A tyrosine on one helix of the target sits among three loops of the starting antibody, touched by both the heavy chain (HC) and the light chain (LC). The target is an ImmA/IrrE family metallo-endopeptidase from Clostridium, and the binder is an Fv. All structures and binding changes here are computed predictions, not measurements.

Target sequence: MYIENYVKKSINKLIKKYDTDDMIDIVYNNKNLCIYFCKLTKNLNGYYKYLSPKQQLLVVNENLSKQGKQCALFHEYGHCLLKHKGKTFSNSISGAYTKEEYEADMVSAYMFIVHNSIDNERINEIVLPPRVMYLVCKFLK

Starting binder: VH: QVQLQQPGAELVKPGASVKLSCKASGYNFTVYYMHWVKQRPGHGLEWIGEILADDGKTNYNEKIQKKATLTADKSSSTAFMQLSSLTSEDSAVYYCARGHPRGELTVWGAGTTVTVSS VL: DILLTQSPAILSVSPGERVSFSCRASQSIEEQVHWYQQRTNGSPRLLIKYAHFPTSGIPSRFSGSGSGTDFTLSINSVESEDIANYYCQQSQQYPITFGSGTKLEIK

The predicted pose of the binder on its target:
Amino acid sequence: MYIENYVKKSINKLIKKYDTDDMIDIVYNNKNLCIYFCKLTKNLNGYYKYLSPKQQLLVVNENLSKQGKQCALFHEYGHCLLKHKGKTFSNSISGAYTKEEYEADMVSAYMFIVHNSIDNERINEIVLPPRVMYLVCKFLK
Amino acid sequence: QVQLQQPGAELVKPGASVKLSCKASGYNFTVYYMHWVKQRPGHGLEWIGEILADDGKTNYNEKIQKKATLTADKSSSTAFMQLSSLTSEDSAVYYCARGHPRGELTVWGAGTTVTVSS
Amino acid sequence: DILLTQSPAILSVSPGERVSFSCRASQSIEEQVHWYQQRTNGSPRLLIKYAHFPTSGIPSRFSGSGSGTDFTLSINSVESEDIANYYCQQSQQYPITFGSGTKLEIK
């Protein structure tokens, strides 16, 4: 409940600040992010690495679907938004479901809903990772 | 609905100046850059420059002979481009476009056709 | 300045065919490429931003890919309303530059 409301409030502040509900624009407004698309293994959707306040790495797997790329972009941005500075490449590869990964999925779910104007009537139109899909349903209840 | 309104046409004589307007509506005029793009018949799109209405900061295409001066009026939500010392090479359609600081041009005006002739 | 080379200058295809537009940058621009459609007598319209992301309201038949120097816009089943000029644009560095364009024709 607390993190869910914190994520909503944080994103809504950015919507107001930048006068947009386009979540891709919100991500790209952050000039401290170096964003790349690379062919990664099929078990890795992306990763985030904090190098310095002005150089933060965000990588998305180029082989993902259109919705998968959005979801992965928003997930890795979630680490930046929530200041997950200890996030490493090895955490992403191991597949461990940490508190930080749960929080990043929460950001991804909410940003996806806002970006695509998802409601209960449109939920069948989306194919996302099961963990993110669960959170999308939770936000829409 | 975001809209950028430009006059349709301007006819000017060689050597004269013209001030083109771009009136914005439907969004916060001060948050976005306003870009200006030239398109000559038979030529592609050429970026002229940009202005941020909040502080008047501009960036110009240094590769083009500087003919343009960009200004903005916050109170009227209107961006302006003054073109000076016009020649036939300046006959073109001039677009205003709202842009992100990383430069994708999300909303375009209909363009003003400038014709320079004696 | 970053040169964007679009090839070919003209694409002629039949309705329903898949078509791909090429944009090549003279140096790496990461994913800072945007694609525009311009119909005859119309203004440019943003289709794809940051190489991969469609704008709101763009038909699902449009997609984009690429990173670094080689970028592609694709239409998986061309319709008659897609007749237009298509431009790529980079925003990695000033000055902002556009490709020369590719005209799509339906035969």

Numbering is sequential along each chain. Binder residues are marked HC or LC, and unmarked residues belong to the target. The tyrosine, Y28, forms a hydrophobic patch with I24, I35 and F37, bordered by charged residues such as D22, D25 and K69.

Once H to G at position 100 of the HC is made, the binder is predicted to grip the target more tightly than the starting design does. The histidine lies against D25, Y28 and N29, hydrogen-bonding to N29 and the D25 backbone. Glycine makes no lasting contact, and HC V31 leaves Y18, but neighbouring HC P101 settles onto D25, Y28 and N29. Removing the side chain probably gives the loop room to seat its proline there. This mutant becomes the running best.

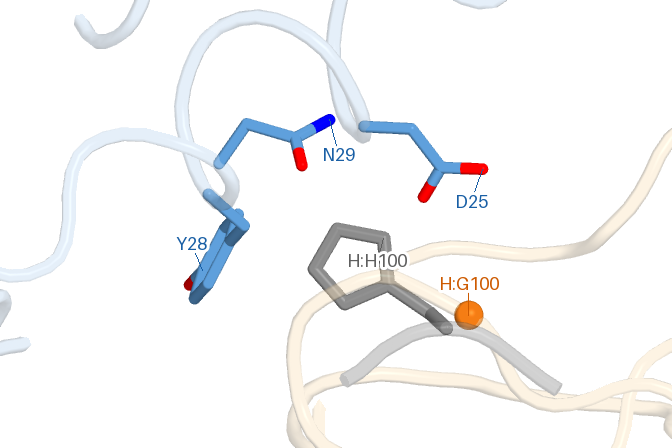
H to G at HC position 100, with the old side chain in gray, the new residue in orange and target D25, Y28 and N29 in blue. Dashes in these pictures mark polar contacts in a single prediction; the text follows the consensus of the predictions, so the two can differ.

The modelled interface for R to Y at HC position 102, together with E to D at LC position 31, is far worse than that of the running best. The arginine hydrogen-bonds to the backbone of Y28 and N30 and rests against Y28 and K31, while the glutamate touches F37. The mutant has no reliable placement. Tyrosine cannot reproduce arginine's spread of hydrogen-bond donors, and aspartate has less reach than glutamate, so either could be responsible.

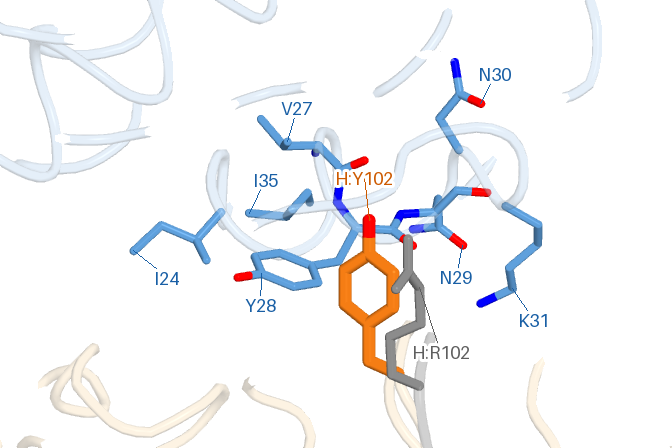
R to Y at HC position 102, overlaid on the earlier pose near target Y28, N30 and K31.

Next come R to L at HC position 102 and Y to F at LC position 50. Predicted affinity worsens sharply. Leucine's side chain cannot make the arginine's hydrogen bonds. Phenylalanine keeps the ring that LC Y50 lays against I24 and Y28, but lacks the hydroxyl to bond with D25. Losing these polar anchors may explain why the model cannot dock this mutant convincingly.

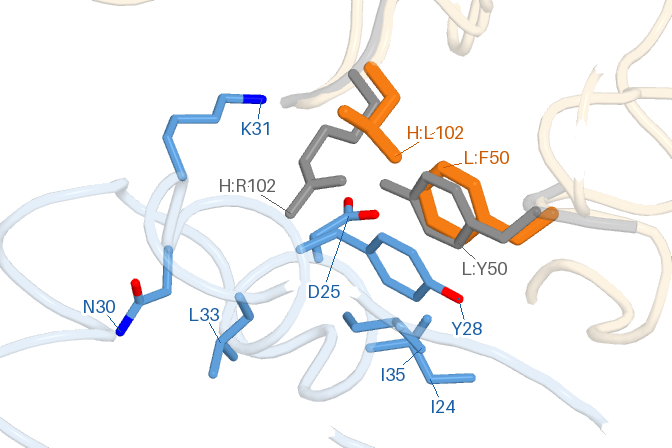
R to L at HC position 102 and Y to F at LC position 50, with target I24, D25, Y28 and N30.

Applied to this binder, N to K at HC position 28 with T to G at LC position 55 is predicted to benefit binding. The lysine keeps the asparagine's packing and backbone hydrogen bond with D19, and also reaches the backbone of K16. A longer, positive side chain plausibly suits this spot beside an aspartate. LC position 55 has no lasting contact before or after, but glycine could alter its loop, so the credit cannot be assigned. Both mutations join the running best.

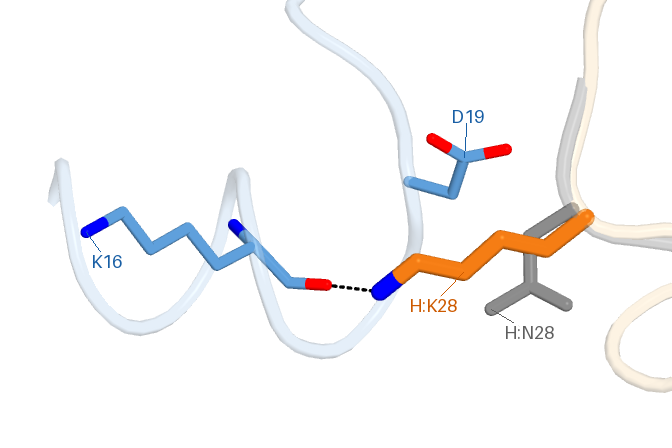
N to K at HC position 28, with target K16 and D19.

With H to M at position 52 and F to D at position 53 of the LC in place, the modelled binder appears to underperform the running best badly. The histidine touches F37 and hydrogen-bonds to K69, while the phenylalanine nestles among I24, F37, K69, Q70 and L73. No dependable pose emerges afterwards. A carboxylate is probably costly to bury in that largely nonpolar space, though methionine may contribute too.

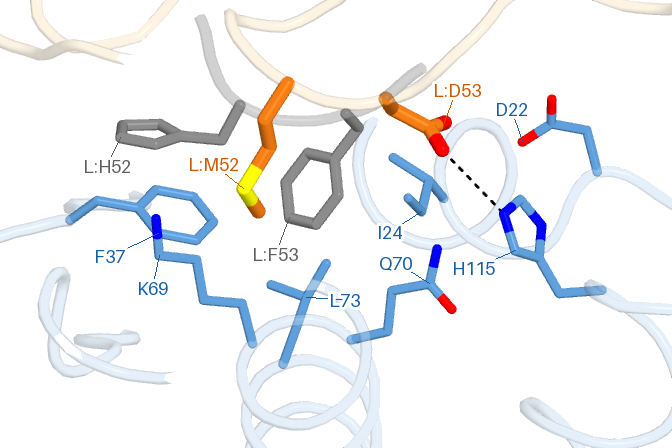
H to M at LC position 52 and F to D at LC position 53, with target I24, F37, K69 and L73.

Once R to F at HC position 102 and E to W at LC position 31 are made, the binder is expected to hold the target far more loosely. In the running best, the glutamate hydrogen-bonds to Y28 and lies along Y28, I35 and F37, and the arginine still holds the target backbone. The new placement is uncertain, but bulky rings seem a poor substitute for this pair of flexible side chains with polar tips.

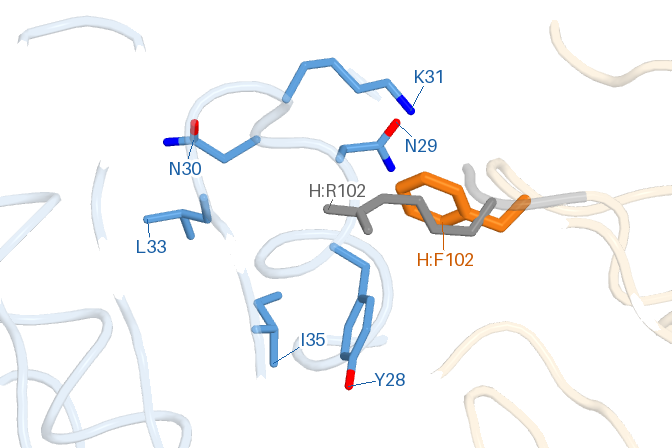
R to F at HC position 102, with target Y28, N30 and K31.

For Q to N at position 32 and F to D at position 53, both in the LC, the computed interface is much poorer than that of the running best. The glutamine only grazes Y28, whereas the phenylalanine is well surrounded. The mutant cannot be placed reliably. Aspartate is the likelier cause, although it is not tested alone.

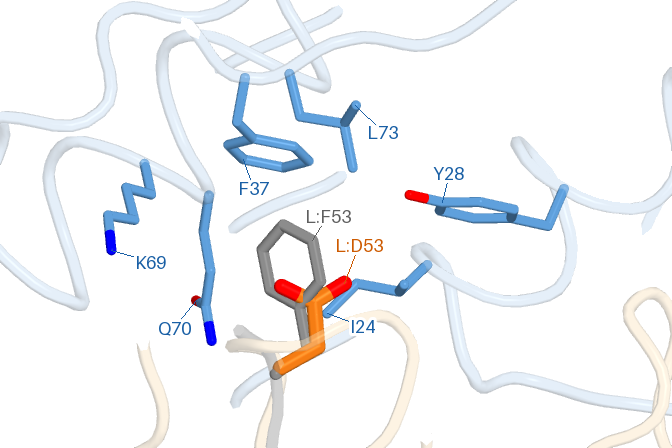
F to D at LC position 53, overlaid on the earlier pose among target I24, F37, K69, Q70 and L73.

Now take P to Y at HC position 101. Predicted affinity falls steeply. The proline fits against D25, Y28 and N29, and its backbone hydrogen-bonds to K31. Tyrosine instead leans on K31 and makes its backbone bond to N29. LC E31 loses its hydrogen bond to Y28 and picks up Y36 and F37, suggesting that the large ring shifts the binder.

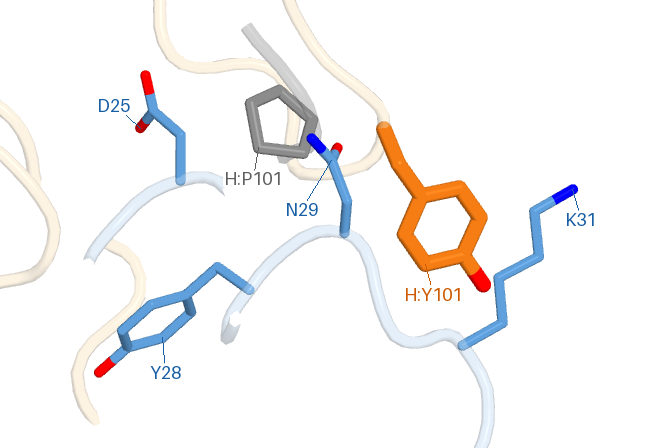
P to Y at HC position 101, with target D25, Y28, N29 and K31.

Applied together, P to V at HC position 101 and E to D at LC position 31 are predicted to be highly detrimental to binding. Valine still touches Y28 and N29 but loses D25 and the bond to K31. Aspartate keeps its hold on Y28 but no longer reaches I35 or F37, and LC H52 loses its bond to K69. Both positions give up contacts, so the blame may be shared.

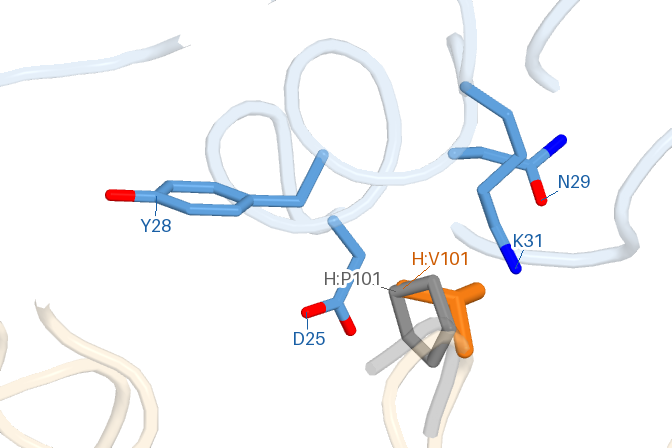
P to V at HC position 101, with target D25, Y28, N29 and K31.

With P to L at HC position 101 in place, predicted binding falls far short of the running best. Leucine touches Y18 and N29, giving up D25, Y28 and K31. Hydrogen bonds from LC E31 to Y28 and from LC Y50 to D25 also vanish. Tyrosine, valine and leucine all lose D25, which suggests that proline's compact, rigid shape matters more than hydrophobicity.

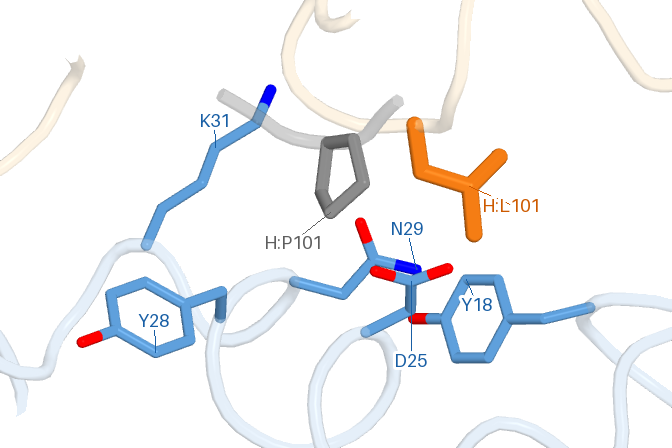
P to L at HC position 101, with target Y18, D25, Y28, N29 and K31.

Once F to I at LC position 53 is made, the predicted grip is much looser than that of the running best. Isoleucine keeps I24 and F37 and gains Y28, but loses K69, Q70 and L73. Nearby, LC Y50 lets go of I24 and D25. The shorter, branched side chain apparently cannot span the pocket as the ring does.

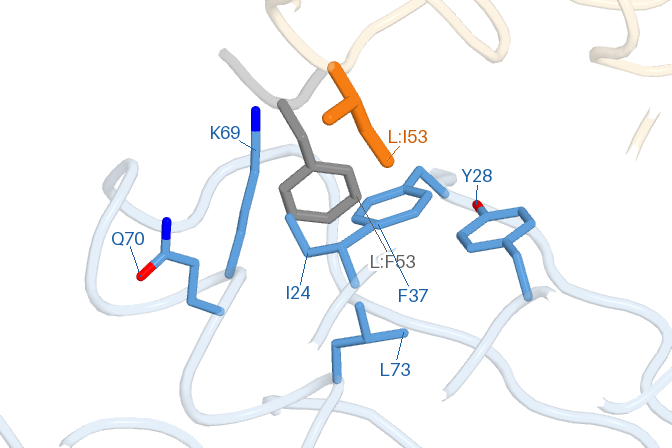
F to I at LC position 53, with target I24, Y28, F37, K69, Q70 and L73.

The predicted interface for H to L at LC position 52 is far worse than that of the running best. Leucine retains the contact with F37 but cannot hydrogen-bond to K69. LC F53 also loses K69, and the bonds from LC Y50 to D25 and from LC S60 to K66 disappear. Histidine's polar ring may help hold this whole stretch in position.

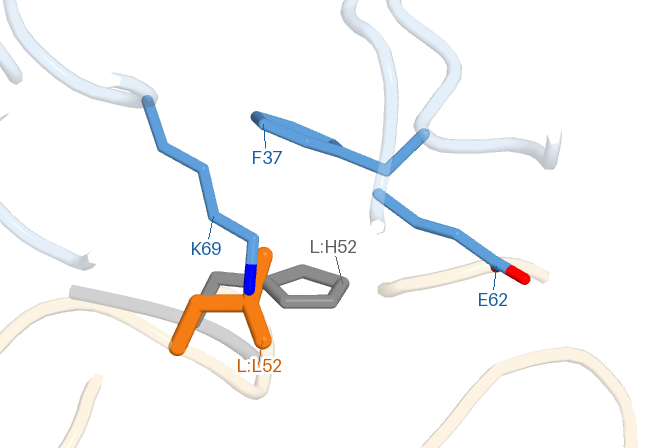
H to L at LC position 52, with target F37, E62 and K69.

Consider E to N at HC position 104. Predicted affinity is roughly maintained. The glutamate sits near the similarly charged D25, which the neutral asparagine only brushes. HC R102 gains contact with K31, and LC H52 with E62. These contacts do not explain why removing the apparent repulsion brings no gain. The running best keeps its glutamate.

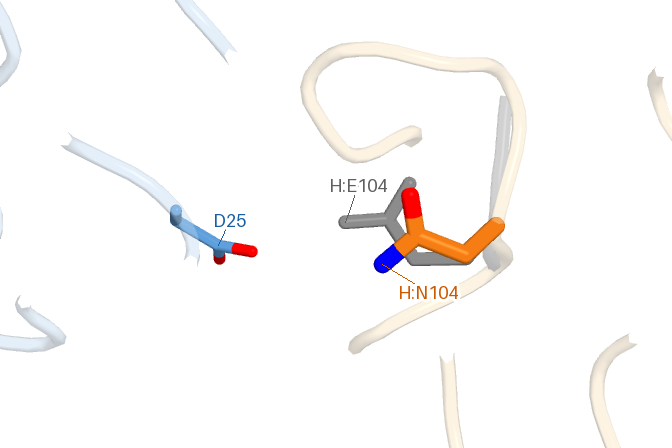
E to N at HC position 104, with target D25.

Applied to the running best, E to N at HC position 104 with Y to E at LC position 50 is predicted to harm binding severely. The tyrosine covers I24 and Y28 and hydrogen-bonds to D25, while the mutant has no trustworthy pose. Because the HC mutation is neutral alone, the new glutamate is the probable cause: it removes the ring and would put negative charge beside D25.

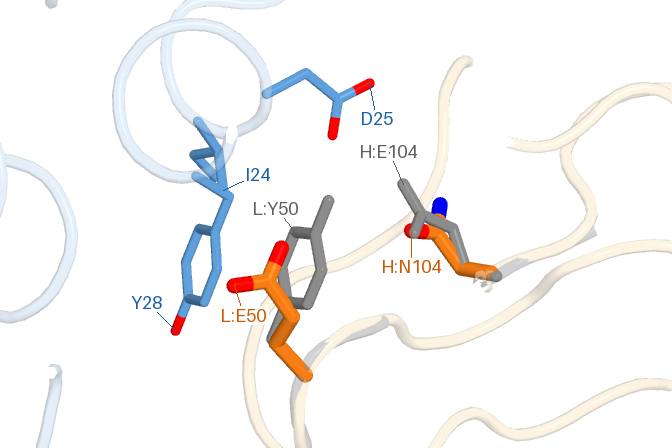
Y to E at LC position 50 and E to N at HC position 104, overlaid on the earlier pose with target I24, D25 and Y28.

The best design overall carries H to G at HC position 100, N to K at HC position 28 and T to G at LC position 55. It is predicted to bind far better than the start, with a confidently modelled interface.

Final binder: VH: QVQLQQPGAELVKPGASVKLSCKASGYKFTVYYMHWVKQRPGHGLEWIGEILADDGKTNYNEKIQKKATLTADKSSSTAFMQLSSLTSEDSAVYYCARGGPRGELTVWGAGTTVTVSS VL: DILLTQSPAILSVSPGERVSFSCRASQSIEEQVHWYQQRTNGSPRLLIKYAHFPGSGIPSRFSGSGSGTDFTLSINSVESEDIANYYCQQSQQYPITFGSGTKLEIK

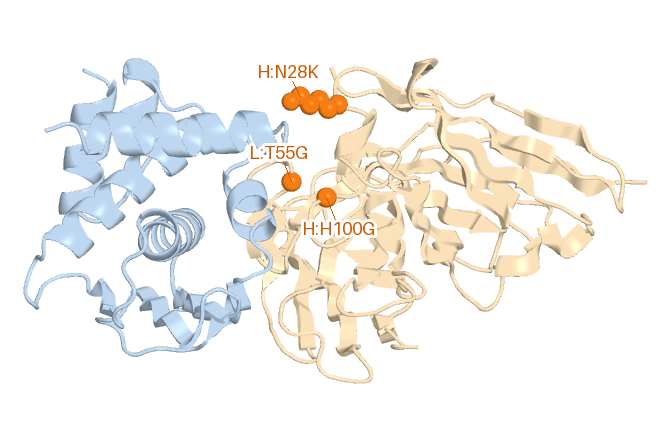
The final complex, with the target in pale blue, the binder in pale orange and the side chains that differ from the start as orange spheres.

Against this target, the predictions favor a close fit around Y28: glycine at HC 100, proline at HC 101 and, judging from paired mutations, a long hydrogen-bond donor at HC 102 and glutamate's reach at LC 31. The LC does best with a hydroxyl-bearing ring at position 50 for I24, Y28 and D25, a polar ring at 52 for F37 and K69, and a nonpolar ring at 53 that extends to L73. Lysine at HC 28 and glycine at LC 55 are favored as a pair. The salt bridges from LC K49 to D22 and D25, and the bonds from HC Y32 to the backbone of Y18 and D19, persist but are untested. The predictions argue against replacing the proline, trading the LC rings for aliphatic or acidic side chains, and stripping hydrogen-bonding groups to add hydrophobic surface.